A tyrosine on one of its strands marks the binding site of the target, a spore coat protein U domain-containing protein from Dolichospermum, shown here as what may be a single domain. All structures and binding effects described below were computed, and none was measured in a laboratory.

Target sequence: MMRRLALASALFVAVGSAAPSMAVAGTADSNFQISASVNNNCTISTAALSFGAYNPGTGTSVTGTVTTNCTAYALAVITLSPGYNSDIDNPAENRRLKNVDNANYLSYNLYKDNAKTAIWGSGSSTSTDTGITVIGNGADKSTTVYGEIPAGQNVPSGSYTDTVTATVTY

Starting minibinder, 63 residues: QEPLKPFNGAKYLGKSKEDRLKFLEFLLEVKKHGIEVPPDMDGSDKTIEELEKEIEELKKELQ

The two are predicted to dock like this:
Amino acid sequence: MMRRLALASALFVAVGSAAPSMAVAGTADSNFQISASVNNNCTISTAALSFGAYNPGTGTSVTGTVTTNCTAYALAVITLSPGYNSDIDNPAENRRLKNVDNANYLSYNLYKDNAKTAIWGSGSSTSTDTGITVIGNGADKSTTVYGEIPAGQNVPSGSYTDTVTATVTY
Amino acid sequence: QEPLKPFNGAKYLGKSKEDRLKFLEFLLEVKKHGIEVPPDMDGSDKTIEELEKEIEELKKELQ
């Protein structure tokens, strides 16, 4: 008693369409998260600043450059150390060049402006200055240093030097 | 006038109105301190008065 009729399969073959049909092309997609992080960063460089020959009658002035490169939108502060030869009683604002051969000094300073109204300080707890603020764009930015050796200093002949550290804090 | 402290201004580059407000307030403080804003930075061409106006308009929208 097994009459399974093969007729049902044959009847369905006749219903099939021979005409071409426009298949709806399906697409499937999936999203995945891509992530990275970028830290705030700065670089700093300096070139030597030379006053040349000191003129006791007029004083001597020169400009130099501090170059920073900070990541975009970084707000950073540039400070200049008092140097190695500053006055011991107020070292941040009283820079001195030292004679390379003896204990003679030539007072000088480093300023934020050409009129020399604002000393570019160290931002230390004894300094009245926190430095110069810059904003980064991922490119080199030059900030001008205005140096001055005041007139009227009576010092022995010779070479006078100091070392100042420029620091960018970000 | 106190110098601005180190800060990562990229913190405010989100897409919300709240982030835009904080970015404009940051840029306003930068300009008020006379800090040179690079010409390729968003808002570099805005005056202090224009920034103050946009900030006030955004604050009203966020109420």

The tyrosine, Tyr73, shared the target's site with strand residues Leu75, Val77, Thr133 and Ile135 and loop residue Asn137. The binder met them mainly through loops and its first helix. Changes were made to the binder and compared with the working design, the best so far, which stayed in place unless outscored.

The first design changed leucine 4 to arginine and leucine 13 to asparagine, and predicted affinity fell sharply. These loop leucines had packed against the target's Leu75 and Tyr73, respectively, and the variant had no reliable bound arrangement. Polar replacements probably suited those surfaces poorly, though neither was tested alone.

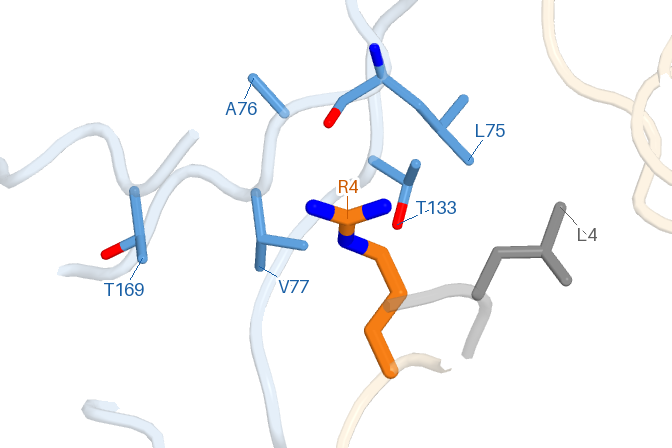
Leucine 4 to arginine, overlaid on the earlier pose near target Leu75, Val77 and Thr133, with the old side chain gray, the new one orange and the target's residues blue. In every panel, a dashed line is a polar contact in that particular model; the text follows the consensus of the predictions, so the two can differ.

Changing proline 6 to valine was predicted to be harmful. The loop proline had rested against the target's Val77, Thr169 and Tyr170, whereas the valine variant could not be placed with confidence. Both residues are nonpolar, so proline's ring shape or its restraint of the backbone may have mattered.

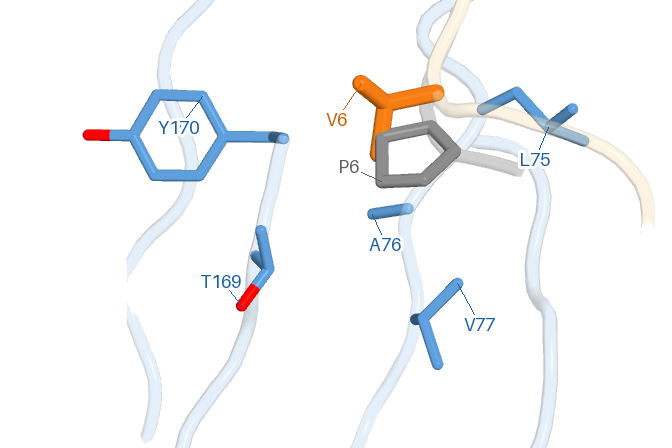
Proline 6 to valine, with target Val77, Thr169 and Tyr170.

A design with leucine 13 to proline and phenylalanine 23 to serine scored far below the working design. Both original residues, one in a loop and one in the first helix, had packed on the target's Tyr73. The variant's position was uncertain, plausibly because smaller side chains left that ring poorly covered.

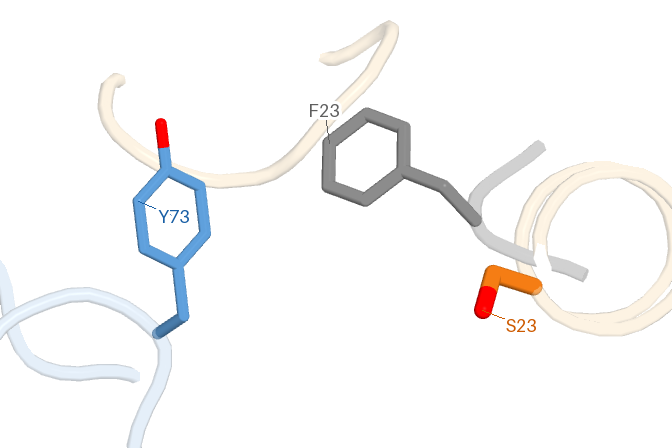
Phenylalanine 23 to serine, overlaid on the earlier pose beside target Tyr73.

With phenylalanine 7 to histidine and aspartate 40 to threonine, the modelled interaction got weaker. The binder's Phe7 had packed on the target's Leu75 and shared a backbone hydrogen bond with it, while its Asp40 had hydrogen-bonded to the target's Asn137. No dependable pose emerged to show which loop change mattered.

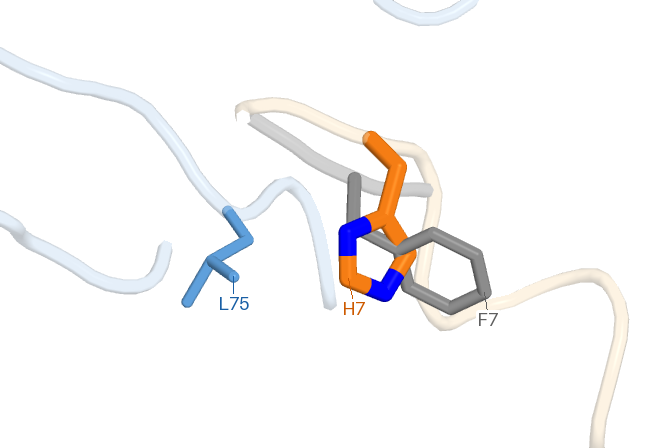
Phenylalanine 7 to histidine, with target Leu75.

Phenylalanine 7 to leucine, paired with alanine 10 to leucine, was predicted to impair binding severely. The loop alanine had only grazed the target's Ala72 and Tyr73, and the new complex was too uncertain to read. Leucine may have crowded that spot, or made a poor substitute for the ring beside target Leu75.

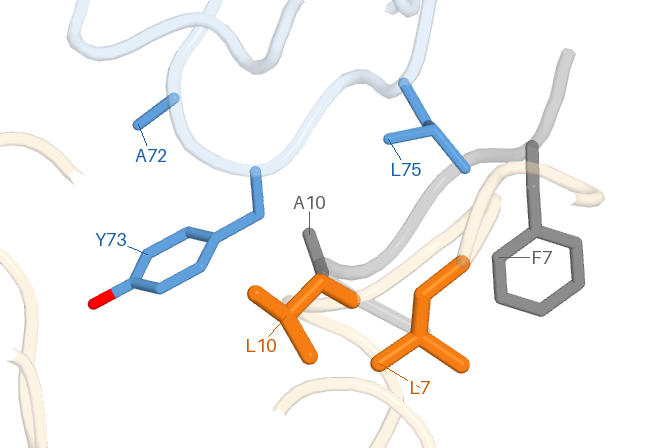
Phenylalanine 7 to leucine and alanine 10 to leucine, overlaid on the earlier pose near target Ala72, Tyr73 and Leu75.

Predicted affinity dropped steeply with alanine 10 to aspartate and methionine 41 to glutamate. The loop methionine had lain against the target's Tyr73 and Ile135. The variant found no convincing placement, perhaps because carboxylates near this largely nonpolar patch would have to shed water without gaining a charged partner.

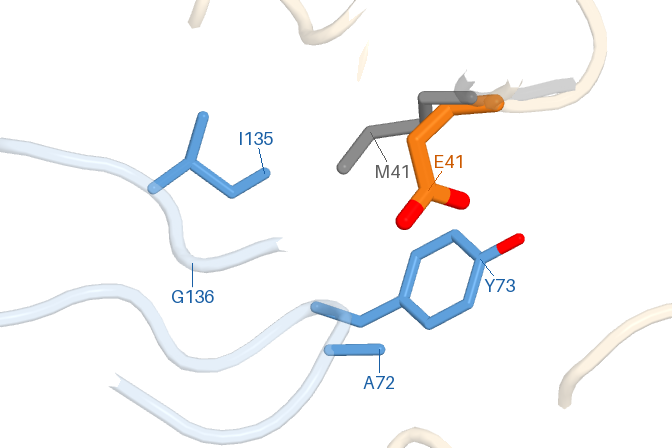
Methionine 41 to glutamate, overlaid on the earlier pose near target Tyr73 and Ile135.

Changing aspartate 42 to glutamate was predicted to improve binding. The loop aspartate had scarcely reached the target's Tyr73, but the glutamate hydrogen-bonded to it through the binder's backbone. Binder Phe26 also gained packing on Tyr73, and Met41 on target Gly136 and Asn137, while Pro38 lost target Ile135. Since the charge was unchanged, the longer side chain probably helped by letting the loop settle differently. This became the working design.

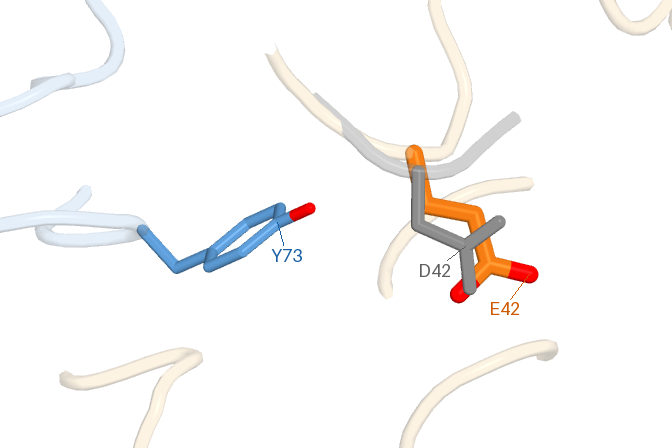
Aspartate 42 to glutamate, with target Tyr73.

Phenylalanine 7 to histidine, now made alone, scored far below the new working design. The backbone bond and packing at target Leu75 gave way to an unresolved pose. Histidine was thus damaging by itself, presumably because its smaller, more polar ring was a poor partner for leucine.

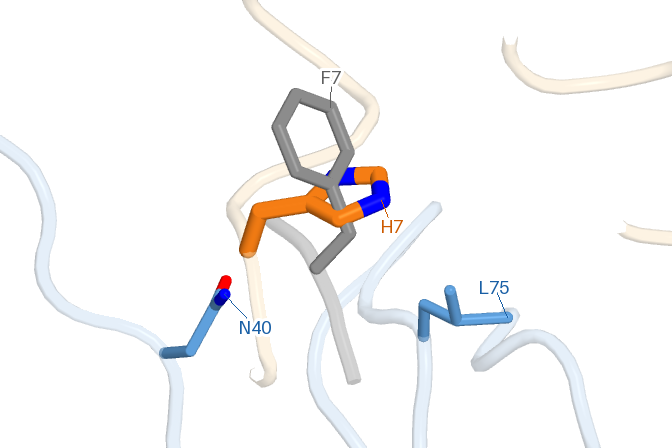
Phenylalanine 7 to histidine, with target Asn40 and Leu75.

The change of leucine 4 to phenylalanine made the modelled interaction much weaker. The ring kept the packing on target Leu75 and added target Thr133, so the contacts did not explain the decline.

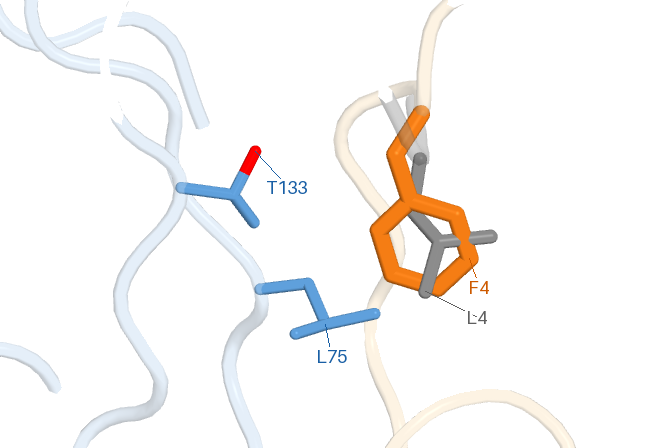
Leucine 4 to phenylalanine, with target Leu75 and Thr133.

Leucine 13 to tyrosine was predicted to be harmless, with no clear gain. Tyrosine packed on the target's Tyr73 as leucine had, although binder Pro3 lost its packing on target Thr130. Either bulky side chain could apparently cover the ring, and the working design kept leucine.

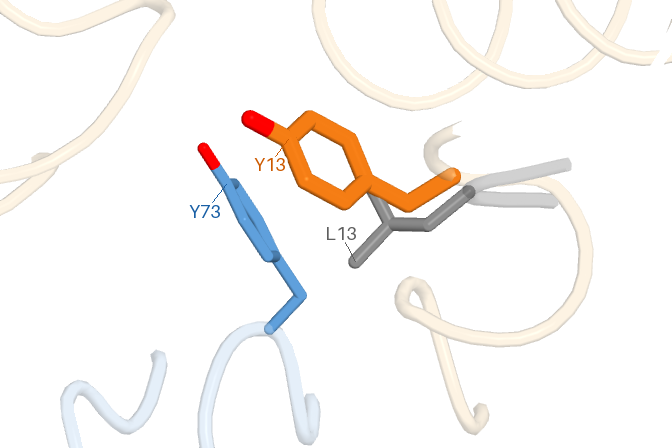
Leucine 13 to tyrosine, with target Tyr73.

When isoleucine 35 to valine was combined with methionine 41 to leucine, predicted affinity rose. In its loop, valine retained isoleucine's packing on the target's Thr133, Val134 and Ile135. Leucine held the target's Tyr73 and Asn137 but gave up Ile135 and Gly136. Binder Pro38 regained Ile135 and Asp40 now packed on Asn137, while Phe7 lost its packing on target Leu75 and Phe26 on Ile135. The more compact pair may have seated the loop better, and both changes were carried forward.

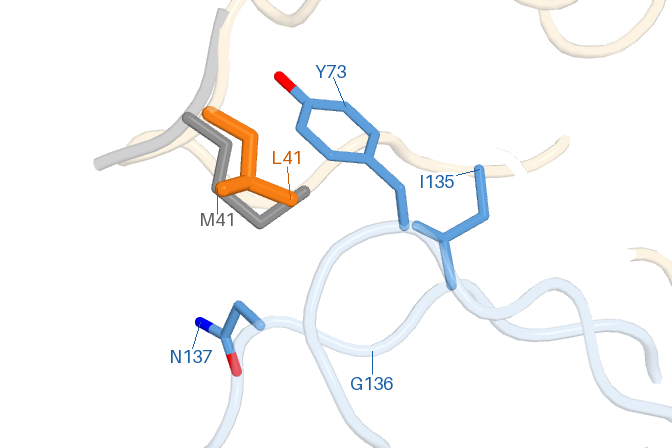
Methionine 41 to leucine, with target Tyr73, Ile135, Gly136 and Asn137.

The next design, lysine 5 to tyrosine with alanine 10 to glycine, was predicted to be very harmful. Binder Lys5 had only brushed the target's Leu75, as Ala10 had its Ala72 and Tyr73, yet the variant lacked a trustworthy pose. Such light contacts explained little, though glycine might have loosened the loop.

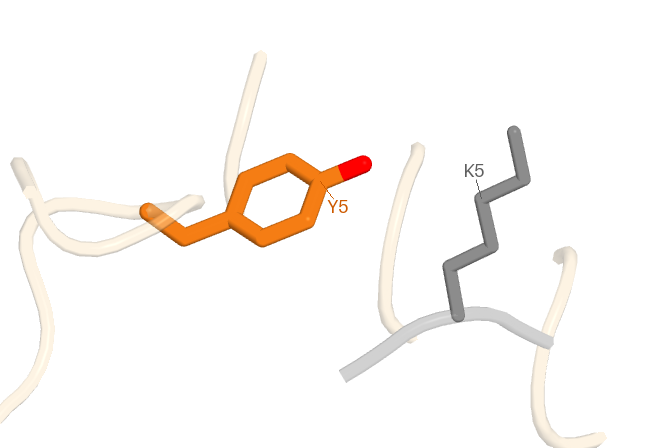
Lysine 5 to tyrosine, overlaid on the earlier pose, with no target residue close enough to draw.

Phenylalanine 26 to tyrosine together with proline 38 to leucine scored far below the working design. The helical phenylalanine had packed on the target's Tyr73 and Leu75. Tyrosine instead hydrogen-bonded to the backbone of Tyr73 and packed on Leu75 and Ile135. Leucine kept proline's contact with target Asn137 but lost Ile135, which binder Val30 also left and Leu41 picked up. Burying a hydroxyl or losing proline's rigidity may have outweighed the new bond.

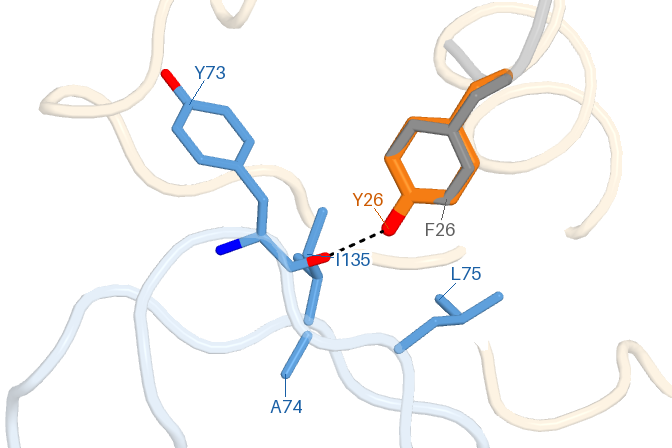
Phenylalanine 26 to tyrosine, with target Tyr73, Leu75 and Ile135.

With valine 30 to alanine and serine 44 to alanine, the modelled interaction got stronger. In the first helix, valine had packed on the target's Ile135. Alanine hardly touched it, and binder Phe26 regained packing there. Loop position 44 had no steady target contact before or after. The smaller helix residue may have made room for the ring, but the credit could not be divided, and both alanines entered the working design.

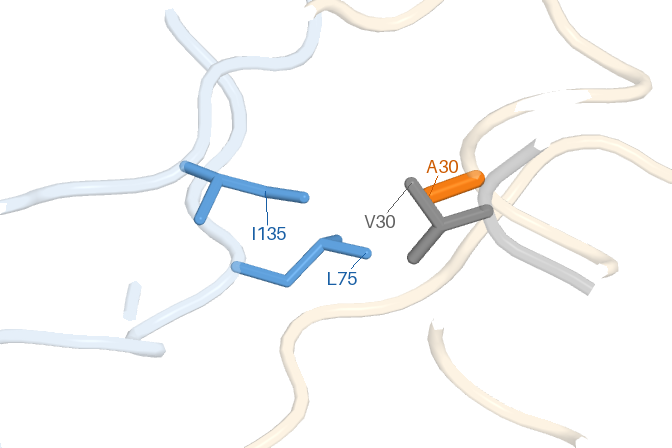
Valine 30 to alanine, with target Leu75 and Ile135.

Changing phenylalanine 7 to tryptophan and proline 38 to serine was predicted to impair binding greatly. Tryptophan kept the backbone bond to target Leu75 and added packing on it. Serine hydrogen-bonded to and packed on target Asn137 but lost proline's contact with Ile135, and binder Asp40 lost both its bond to Asn137 and its packing there. Serine may have displaced a better partner, though tryptophan's bulk could also have contributed.

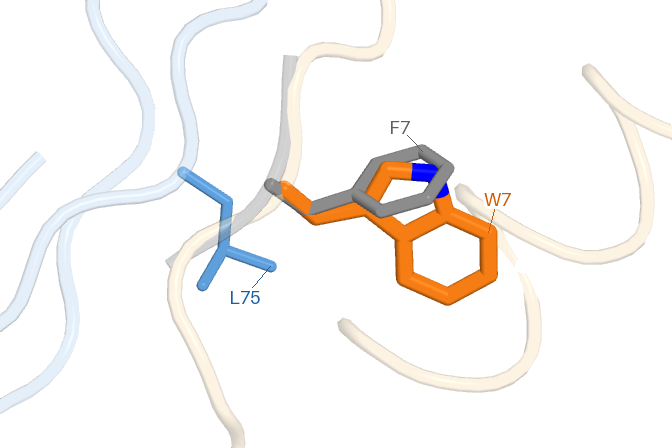
Phenylalanine 7 to tryptophan, with target Leu75.

Asparagine 8 to glutamate brought a large fall in predicted affinity. The loop asparagine had packed on the target's Asn40, which glutamate only skimmed. A short, neutral amide seemed to fit there better than a longer, charged side chain.

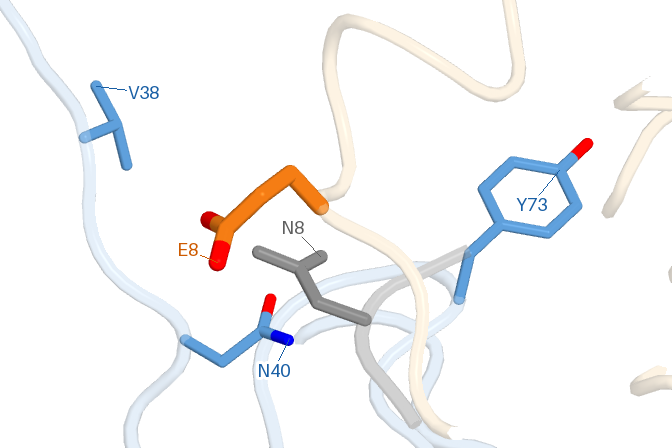
Asparagine 8 to glutamate, with target Val38, Asn40 and Tyr73.

The best design overall carried valine 30 to alanine, isoleucine 35 to valine, methionine 41 to leucine, aspartate 42 to glutamate and serine 44 to alanine. It scored far above the start, with a confidently predicted interface.

Final sequence: QEPLKPFNGAKYLGKSKEDRLKFLEFLLEAKKHGVEVPPDLEGADKTIEELEKEIEELKKELQ

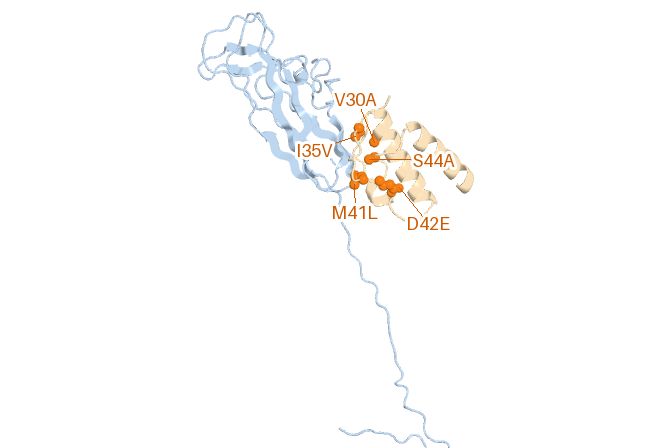
The whole final complex, with the target pale blue, the binder pale orange and the side chains that differ from the start as orange spheres.

For this target, the predictions favored nonpolar cover around Tyr73, Leu75 and Ile135. The binder's Leu13 (or tyrosine), Phe23, Phe26 and Leu41 packed on Tyr73, while Leu4, Phe26, Val35 and Pro38 covered Leu75 or Ile135, with a small residue nearby at position 30. Binder Pro6 suited the target's Val77, Thr169 and Tyr170. Among polar contacts, the binder's Phe7 and Gly9 paired backbones with target Leu75 and Tyr73, and the backbone of Glu42 bonded to Tyr73. Binder Asp40 bonded to target Asn137, Glu36 formed a salt bridge with target Lys141, and the neutral Asn8 rested on target Asn40.

Single changes argued against phenylalanine at binder position 4, valine at 6, histidine at 7 and glutamate at 8. Paired changes cautioned, less firmly, against polar replacements in the nonpolar patch and against altering Ala10 or Pro38. The predictions favored modest changes in and near the loop spanning binder positions 35 to 44, and an added contact alone did not ensure a better design.